User: An arginine on one of the target's strands lies in the middle of this site. How does the nanobody meet it? The target is a FimD/PapC C-terminal domain-containing protein from an unclassified Lysobacter, possibly just one domain of it.

Target sequence: MRFSIQKIRAAVLILHDAAGQALPVGTRVHGPGGTDAVVGYDGEVYLESLQDHNDLRIDTPAGACRVRFDYPAHAQGIARIGPLSCAAQVSP

Starting nanobody (VHH): QVQLVESGGGLVQPGRSLRLSCAASGYTITYQYMAWYRQAPGKQRELVASIWSSGTANYADSVKGRFTISRDNGKNTVYLQMNSLKPEDTAVYYCNVNDSGYWGQGTQVTVSS

Here is the predicted structure of the unmutated complex.
């Protein structure tokens, strides 16, 4: 069996709610290309195949939210990005 | 607690300029996608301008060439420079993070002769 290894834009995102608290362990993050990831301790989630501009949906107990962020242009290996605020909807 | 406070609005004559500020507190905007929206009476809220953490900006067609969005991560602040203001720009202007559903009170801009 042949395996192909490609360079992957990978990062650990640090995800917080609007109050500045880390998102709960087990929170589902919808990653690029339909790959899902799960938030671990301290709001951290590992993702691969990130784009220059990223727009990810996150399913929290308070509801769905999104984070939009850039992958660092100079990154080598696994970047750390955040904290990113993922606030649930609050209507005016 | 994250707070976004808009300021800099006012009553101005057509052709004049205003600079809006969005000061964030309780959180850093360094990695955040930020946007300005506006809502005029009887109209839907519309995106005016947005900016990625890299500084790449996008604008509604109605404001291109007149408005400039910018960010200063060191001051935790996003700006909207509004030049050549028209009566059609009259609205409440809102700052927003990550296109969330969170909306503050905004800042009123009124352009009237």

Model: All structures and outcomes here come from prediction, and none from experiment. Numbering runs sequentially along each chain, with no antibody scheme.

That arginine is the target's Arg68. The binder's Tyr33 and Asn98 hydrogen-bond to it, and Asp99 forms a salt bridge with it. Nearby, CDR2 meets the target's Asp70, while CDR1 lies along its residues 81 to 85. Every edit is to the binder, and each mutant is compared with the best design so far, the incumbent.

User: What does Tyr27His do in CDR1?

Model: Computed binding stays about level. Tyrosine rests against the target's Ser85, and the smaller histidine reaches both Ser85 and Pro83. The added contact brings no clear benefit, so the starting design remains the incumbent.

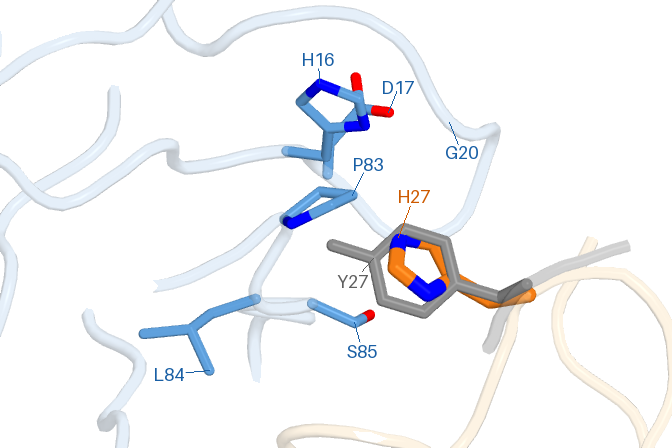
Tyr27His near target Pro83 and Ser85, with the old side chain gray, the new one orange and target residues blue. The close-ups each come from a single predicted structure, whose polar contacts are dashed; the text goes by what most predictions agree on, which may be fewer bonds.

User: And Tyr33Asp, also in CDR1?

Model: Computed binding goes down sharply. Tyrosine lies against the target's Arg68 and hydrogen-bonds to it through both backbone and side chain. With aspartate, no reliable pose emerges. A negative charge might seem to suit arginine, but it probably cannot replace a broad ring.

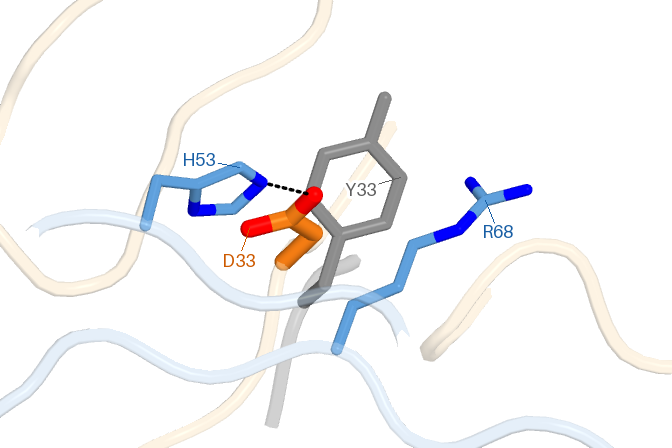
Tyr33Asp beside target His53 and Arg68.

User: What about Tyr33Trp?

Model: There is little change in computed binding, and the incumbent stays. Tryptophan keeps the backbone bond and close contact with the target's Arg68. The side-chain hydrogen bond goes, as does some contact between binder Asp99 and Arg68. This suggests that the aromatic face matters more than tyrosine's hydroxyl.

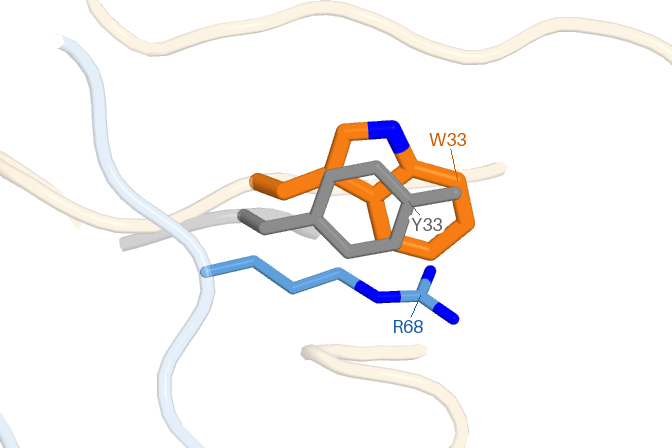
Tyr33Trp beside target Arg68.

User: In CDR2, how does Trp52Phe fare?

Model: Computed binding goes down. Tryptophan spreads across the target's His53, Asn54, Arg68, Phe69 and Asp70, whereas the phenylalanine mutant has no dependable placement. A single ring may be too small to span that surface.

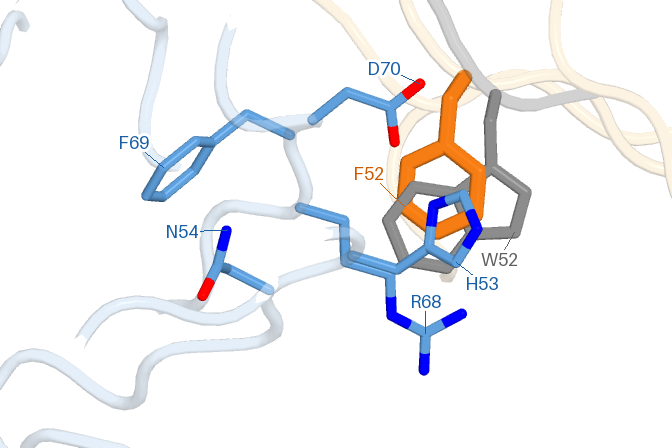
Trp52Phe with target His53, Asn54, Arg68, Phe69 and Asp70.

User: What happens with Tyr102Asn in CDR3?

Model: Computed binding hardly moves, so the edit is left behind. Tyrosine only grazes the target's Val90, and asparagine finds no lasting partner. There seems to be little to lose here.

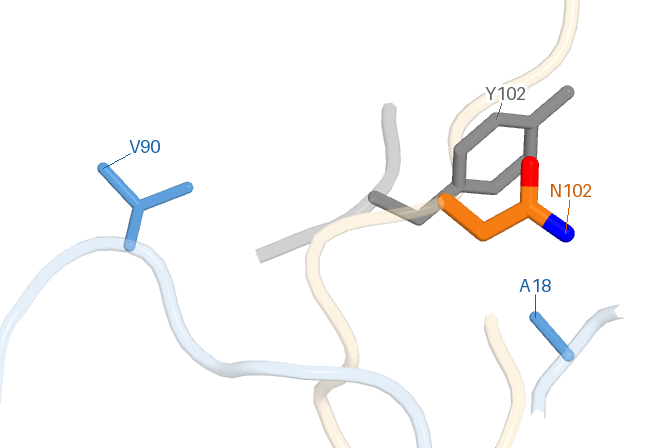
Tyr102Asn near target Ala18 and Val90.

User: And Trp52Leu?

Model: It sends computed binding far down. Tryptophan's broad contact around the target's His53 and Phe69 gives way to an uncertain pose. Taken with phenylalanine, this suggests that hydrophobicity alone is insufficient and a large, flat side chain is needed.

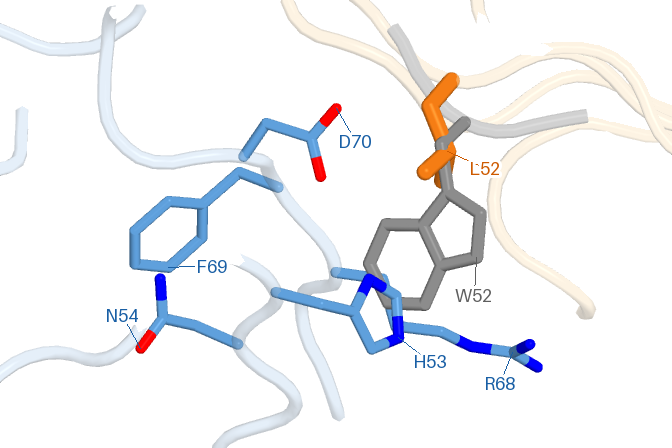
Trp52Leu with target His53, Asn54, Arg68, Phe69 and Asp70.

User: What do Tyr33Trp and Ser53Asn do together?

Model: Computed binding goes up, and this mutant becomes the incumbent. Trp33 keeps the backbone bond to the target's Arg68. In CDR2, Asn53 retains serine's backbone bond to target Asp70 but trades the side-chain hydrogen bond for close contact.

Elsewhere, binder Tyr31 gains a backbone bond with Asp70, Trp52 hydrogen-bonds to the target's His53, and Thr56 touches that histidine. Binder Gln32 loses its bond to target Pro83. Tyr33Trp alone is neutral, but without Ser53Asn alone, the gain could belong to asparagine or to the pairing.

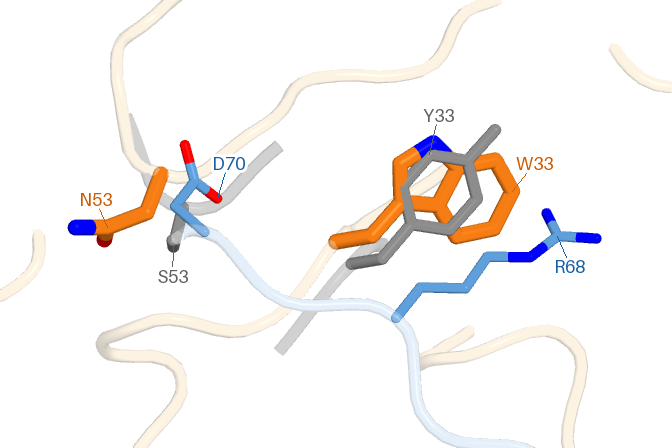
Tyr33Trp and Ser53Asn beside target Arg68 and Asp70.

User: On that background, what about Tyr102Phe?

Model: Computed binding is much the same, and the incumbent stands. Tyrosine now leans on the target's Ala18 and Ala87, which phenylalanine only brushes. Binder Trp52 also loses its hydrogen bond to target His53, at no evident cost.

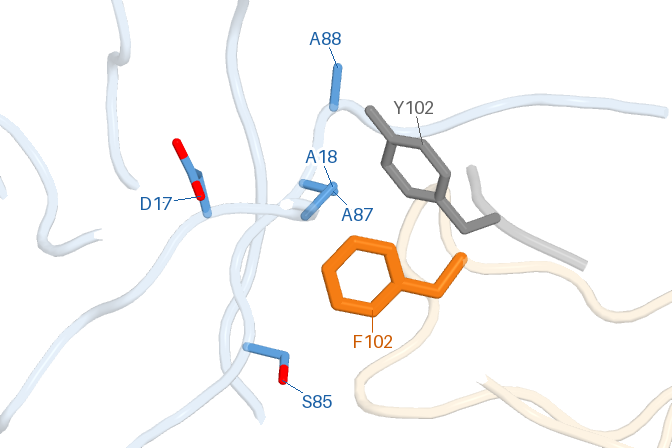
Tyr102Phe near target Ala18 and Ala87.

User: How does Asn53Gly come out?

Model: Down goes computed binding. Glycine preserves the backbone bond to the target's Asp70 but has no side chain to set against it. Binder Trp52's bond and Thr56's contact with target His53 also disappear, so the extra flexibility may unsettle CDR2.

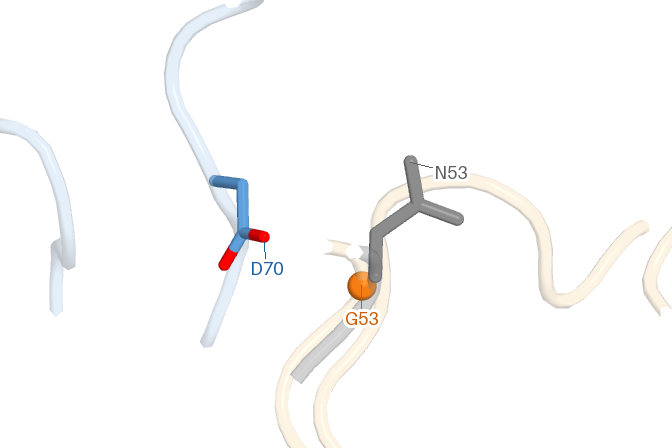
Asn53Gly beside target Asp70.

User: And Asn53Leu?

Model: Computed binding goes down steeply. Like asparagine, leucine sits against the target's Asp70 and keeps the backbone bond, and binder Gly101 even gains a backbone bond with target Ala88. These contacts don't explain the drop. Possibly a greasy side chain suits the carboxylate less well than polar serine or asparagine.

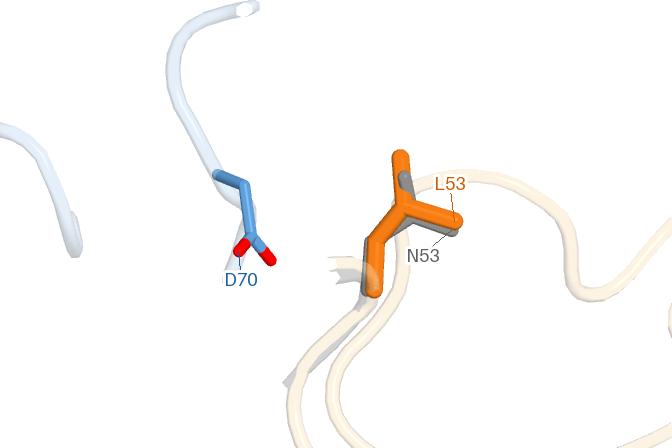
Asn53Leu beside target Asp70.

User: What does Tyr31Phe do in CDR1?

Model: It leaves computed binding essentially unchanged and is not kept. Both residues make a backbone bond with the target's Asp70 and cover Ile81, with phenylalanine touching Gly82 in place of Pro72. The hydroxyl appears dispensable.

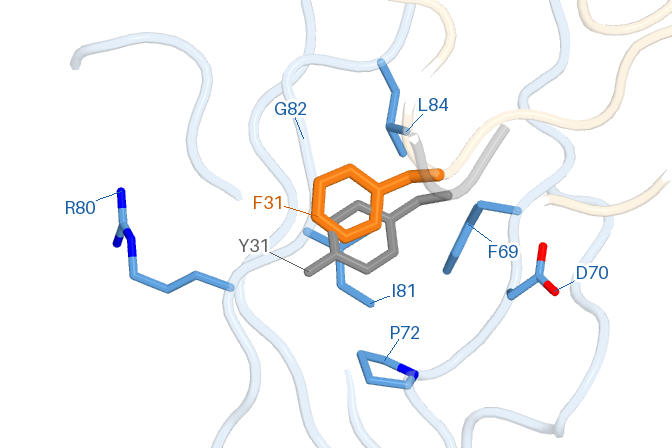
Tyr31Phe among target Asp70, Pro72, Ile81 and Gly82.

User: What about Gly101Asp in CDR3?

Model: Computed binding holds steady, and so does the incumbent. Glycine and aspartate both just skim the target's Ala87 and Gln89, so the charge probably stays mostly in solvent.

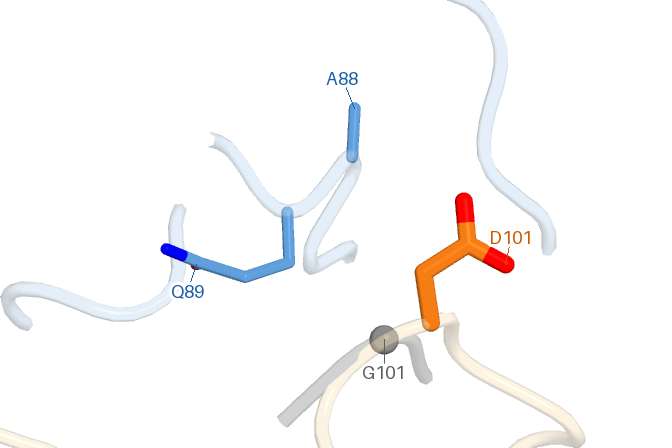
Gly101Asp near target Ala88 and Gln89.

User: How does Trp52His fare?

Model: With histidine, computed binding goes down. It touches the target's His53 and hydrogen-bonds to Asp70, but lacks tryptophan's bond to His53 and its reach to Arg68 and Phe69. Binder Trp33 picks up contact with His53 and Phe69, while Tyr31 and Asn53 lose their backbone bonds to Asp70. Once more, a smaller side chain seems unable to fill the space.

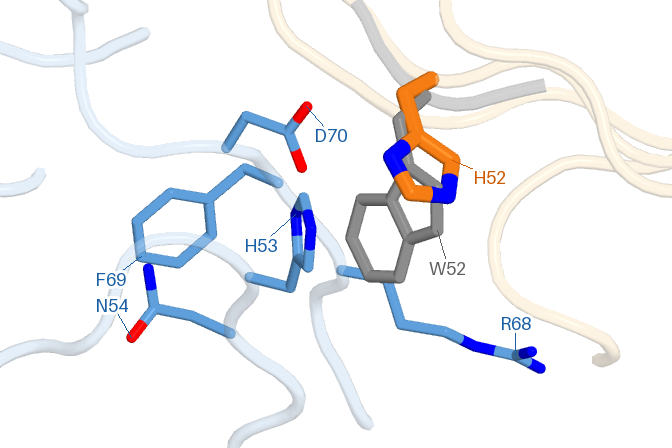
Trp52His with target His53, Arg68, Phe69 and Asp70.

User: And Asn98Gly in CDR3?

Model: Computed binding goes down. Asparagine nestles against the target's Val67 and Arg68 and hydrogen-bonds to the backbones of Arg68 and Ser85. Glycine makes only glancing contact with target residues 66 to 68, and binder Ser54 loses a bond to target Asp70. The amide likely matters because it links a strand to the neighboring loop.

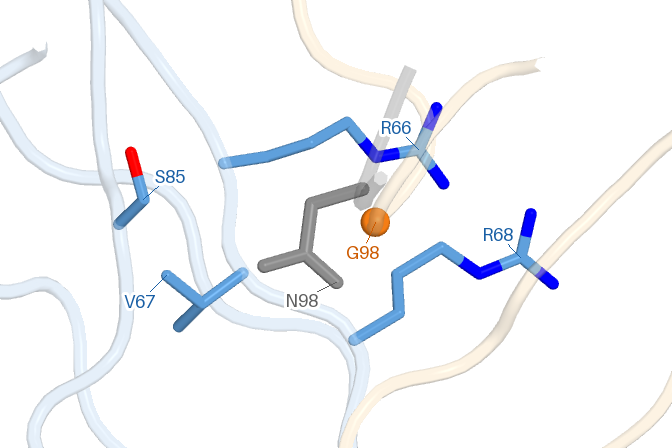
Asn98Gly with target Arg66, Val67, Arg68 and Ser85.

User: What happens with Tyr31Glu?

Model: The mutant takes computed binding a long way down. Glutamate still touches the target's Ile81 and bonds to the Gly82 backbone, but tyrosine's backbone bond with Asp70 and contact with Pro72 are gone. Contacts with target His53 and Arg68 thin out too. Since phenylalanine is tolerated, this largely nonpolar patch probably prefers a ring to a charge, especially with Asp70 nearby.

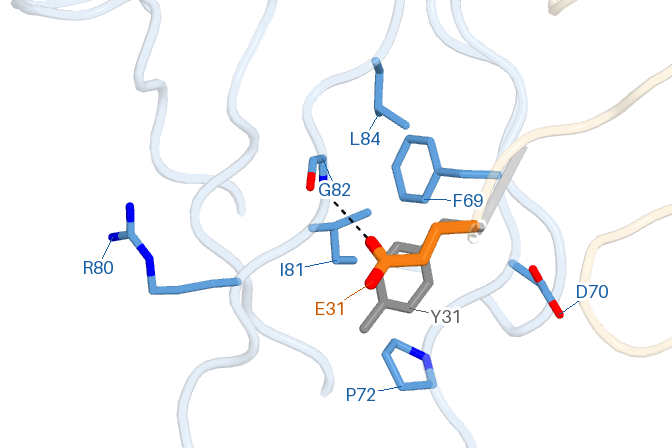
Tyr31Glu among target Asp70, Pro72, Ile81 and Gly82.

User: And Gly101Ser?

Model: No real shift appears in computed binding, so glycine stays. Serine turns a faint touch into a hydrogen bond to the target's Ala88 backbone and firmer contact with Gln89. At this apparently exposed edge, such a bond may merely replace one with water.

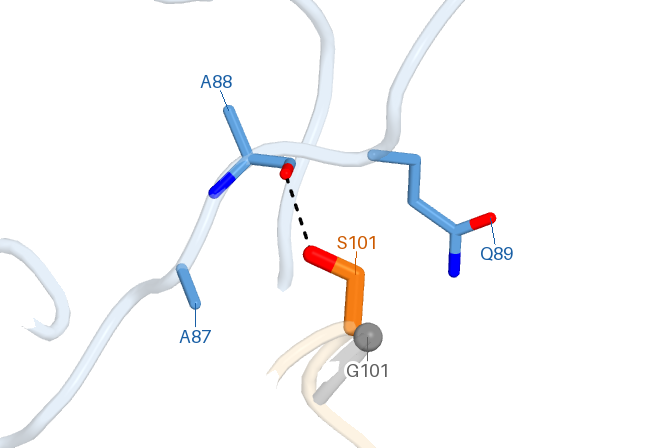
Gly101Ser near target Ala87, Ala88 and Gln89.

User: What does Tyr27His do on the present incumbent?

Model: This time computed binding goes up, making the mutant the new incumbent. In the design carrying Trp33 and Asn53, Tyr27 has no consistent contact, whereas histidine settles against the target's Ser85. Binder Gln1 also gains a backbone bond with target Ala19. The edit may help now because it restores a contact that tyrosine still makes in the starting design.

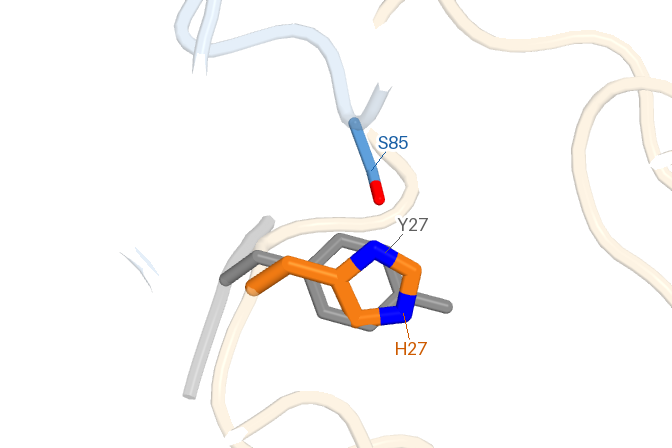
Tyr27His beside target Ser85.

User: What about Gln32Asn in CDR1?

Model: Computed binding goes up by a wide margin, and this mutant takes over as incumbent. Glutamine lies against the target's Leu84 and hydrogen-bonds to the Ser85 backbone. Asparagine does both and also bonds to the Pro83 backbone, so its shorter side chain seems to position the amide better along this loop.

Binder Asp99 gains a backbone bond to target Gln89, while Tyr31's backbone bond and Asn53's close contact with target Asp70 are lost.

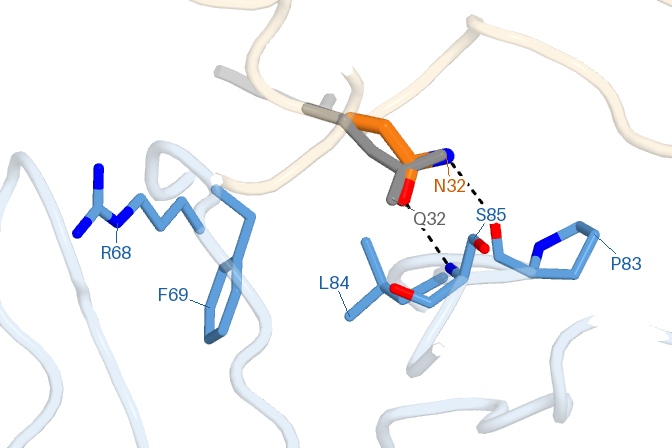
Gln32Asn with target Pro83, Leu84 and Ser85.

User: And Ser54Asn in CDR2 with Asp99Glu in CDR3?

Model: Together they leave computed binding about where it is, and neither is adopted. Binder Asn54 keeps the backbone bond to the target's Asp70, replacing serine's side-chain bond with close contact. Glu99 reproduces aspartate's salt bridge with target Arg68 and its backbone bond to Gln89. Both edits look conservative, though their separate effects are unknown.

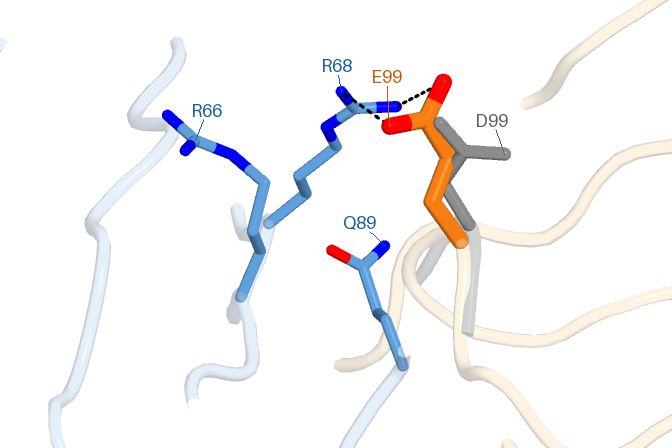
Asp99Glu with target Arg66, Arg68 and Gln89.

User: Which design comes out best overall?

Model: The one carrying Tyr27His, Gln32Asn, Tyr33Trp and Ser53Asn. Its computed binding is far above that of the start, and its interface is predicted with confidence.

Its sequence is: QVQLVESGGGLVQPGRSLRLSCAASGHTITYNWMAWYRQAPGKQRELVASIWNSGTANYADSVKGRFTISRDNGKNTVYLQMNSLKPEDTAVYYCNVNDSGYWGQGTQVTVSS

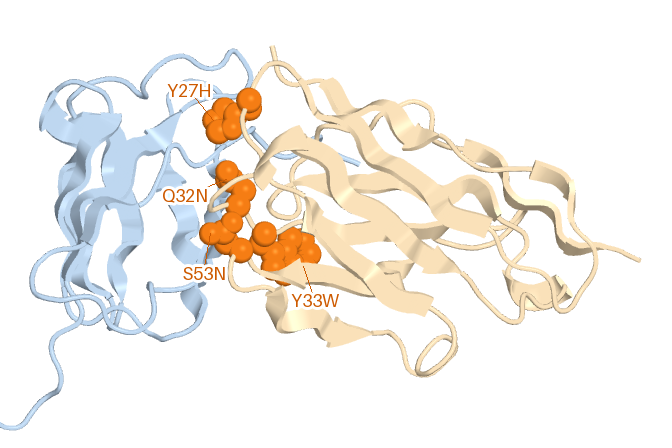
The final complex, with the target pale blue, the binder pale orange and side chains that differ from the start as orange spheres.

User: So what does this target want from a binder?

Model: Around the target's Arg68, the predictions favor tyrosine or tryptophan at binder position 33 and tryptophan at 52, which also covers target His53, Phe69 and Asp70. They favor asparagine at 98, bridging the backbones of target Arg68 and Ser85. An acidic residue at 99 supplies a salt bridge, though no mutant tests removing that charge.

Along the target's residues 81 to 85, they favor an aromatic ring at binder position 31, a short amide at 32 and, once Trp33 and Asn53 are present, histidine at 27. Near target Asp70, small polar residues suit binder positions 53 and 54. Positions 101 and 102 tolerate the substitutions tried but gain nothing from them.

The predictions argue against an acid in place of the ring at 31 or 33, a smaller side chain at 52, glycine or leucine at 53, and glycine at 98.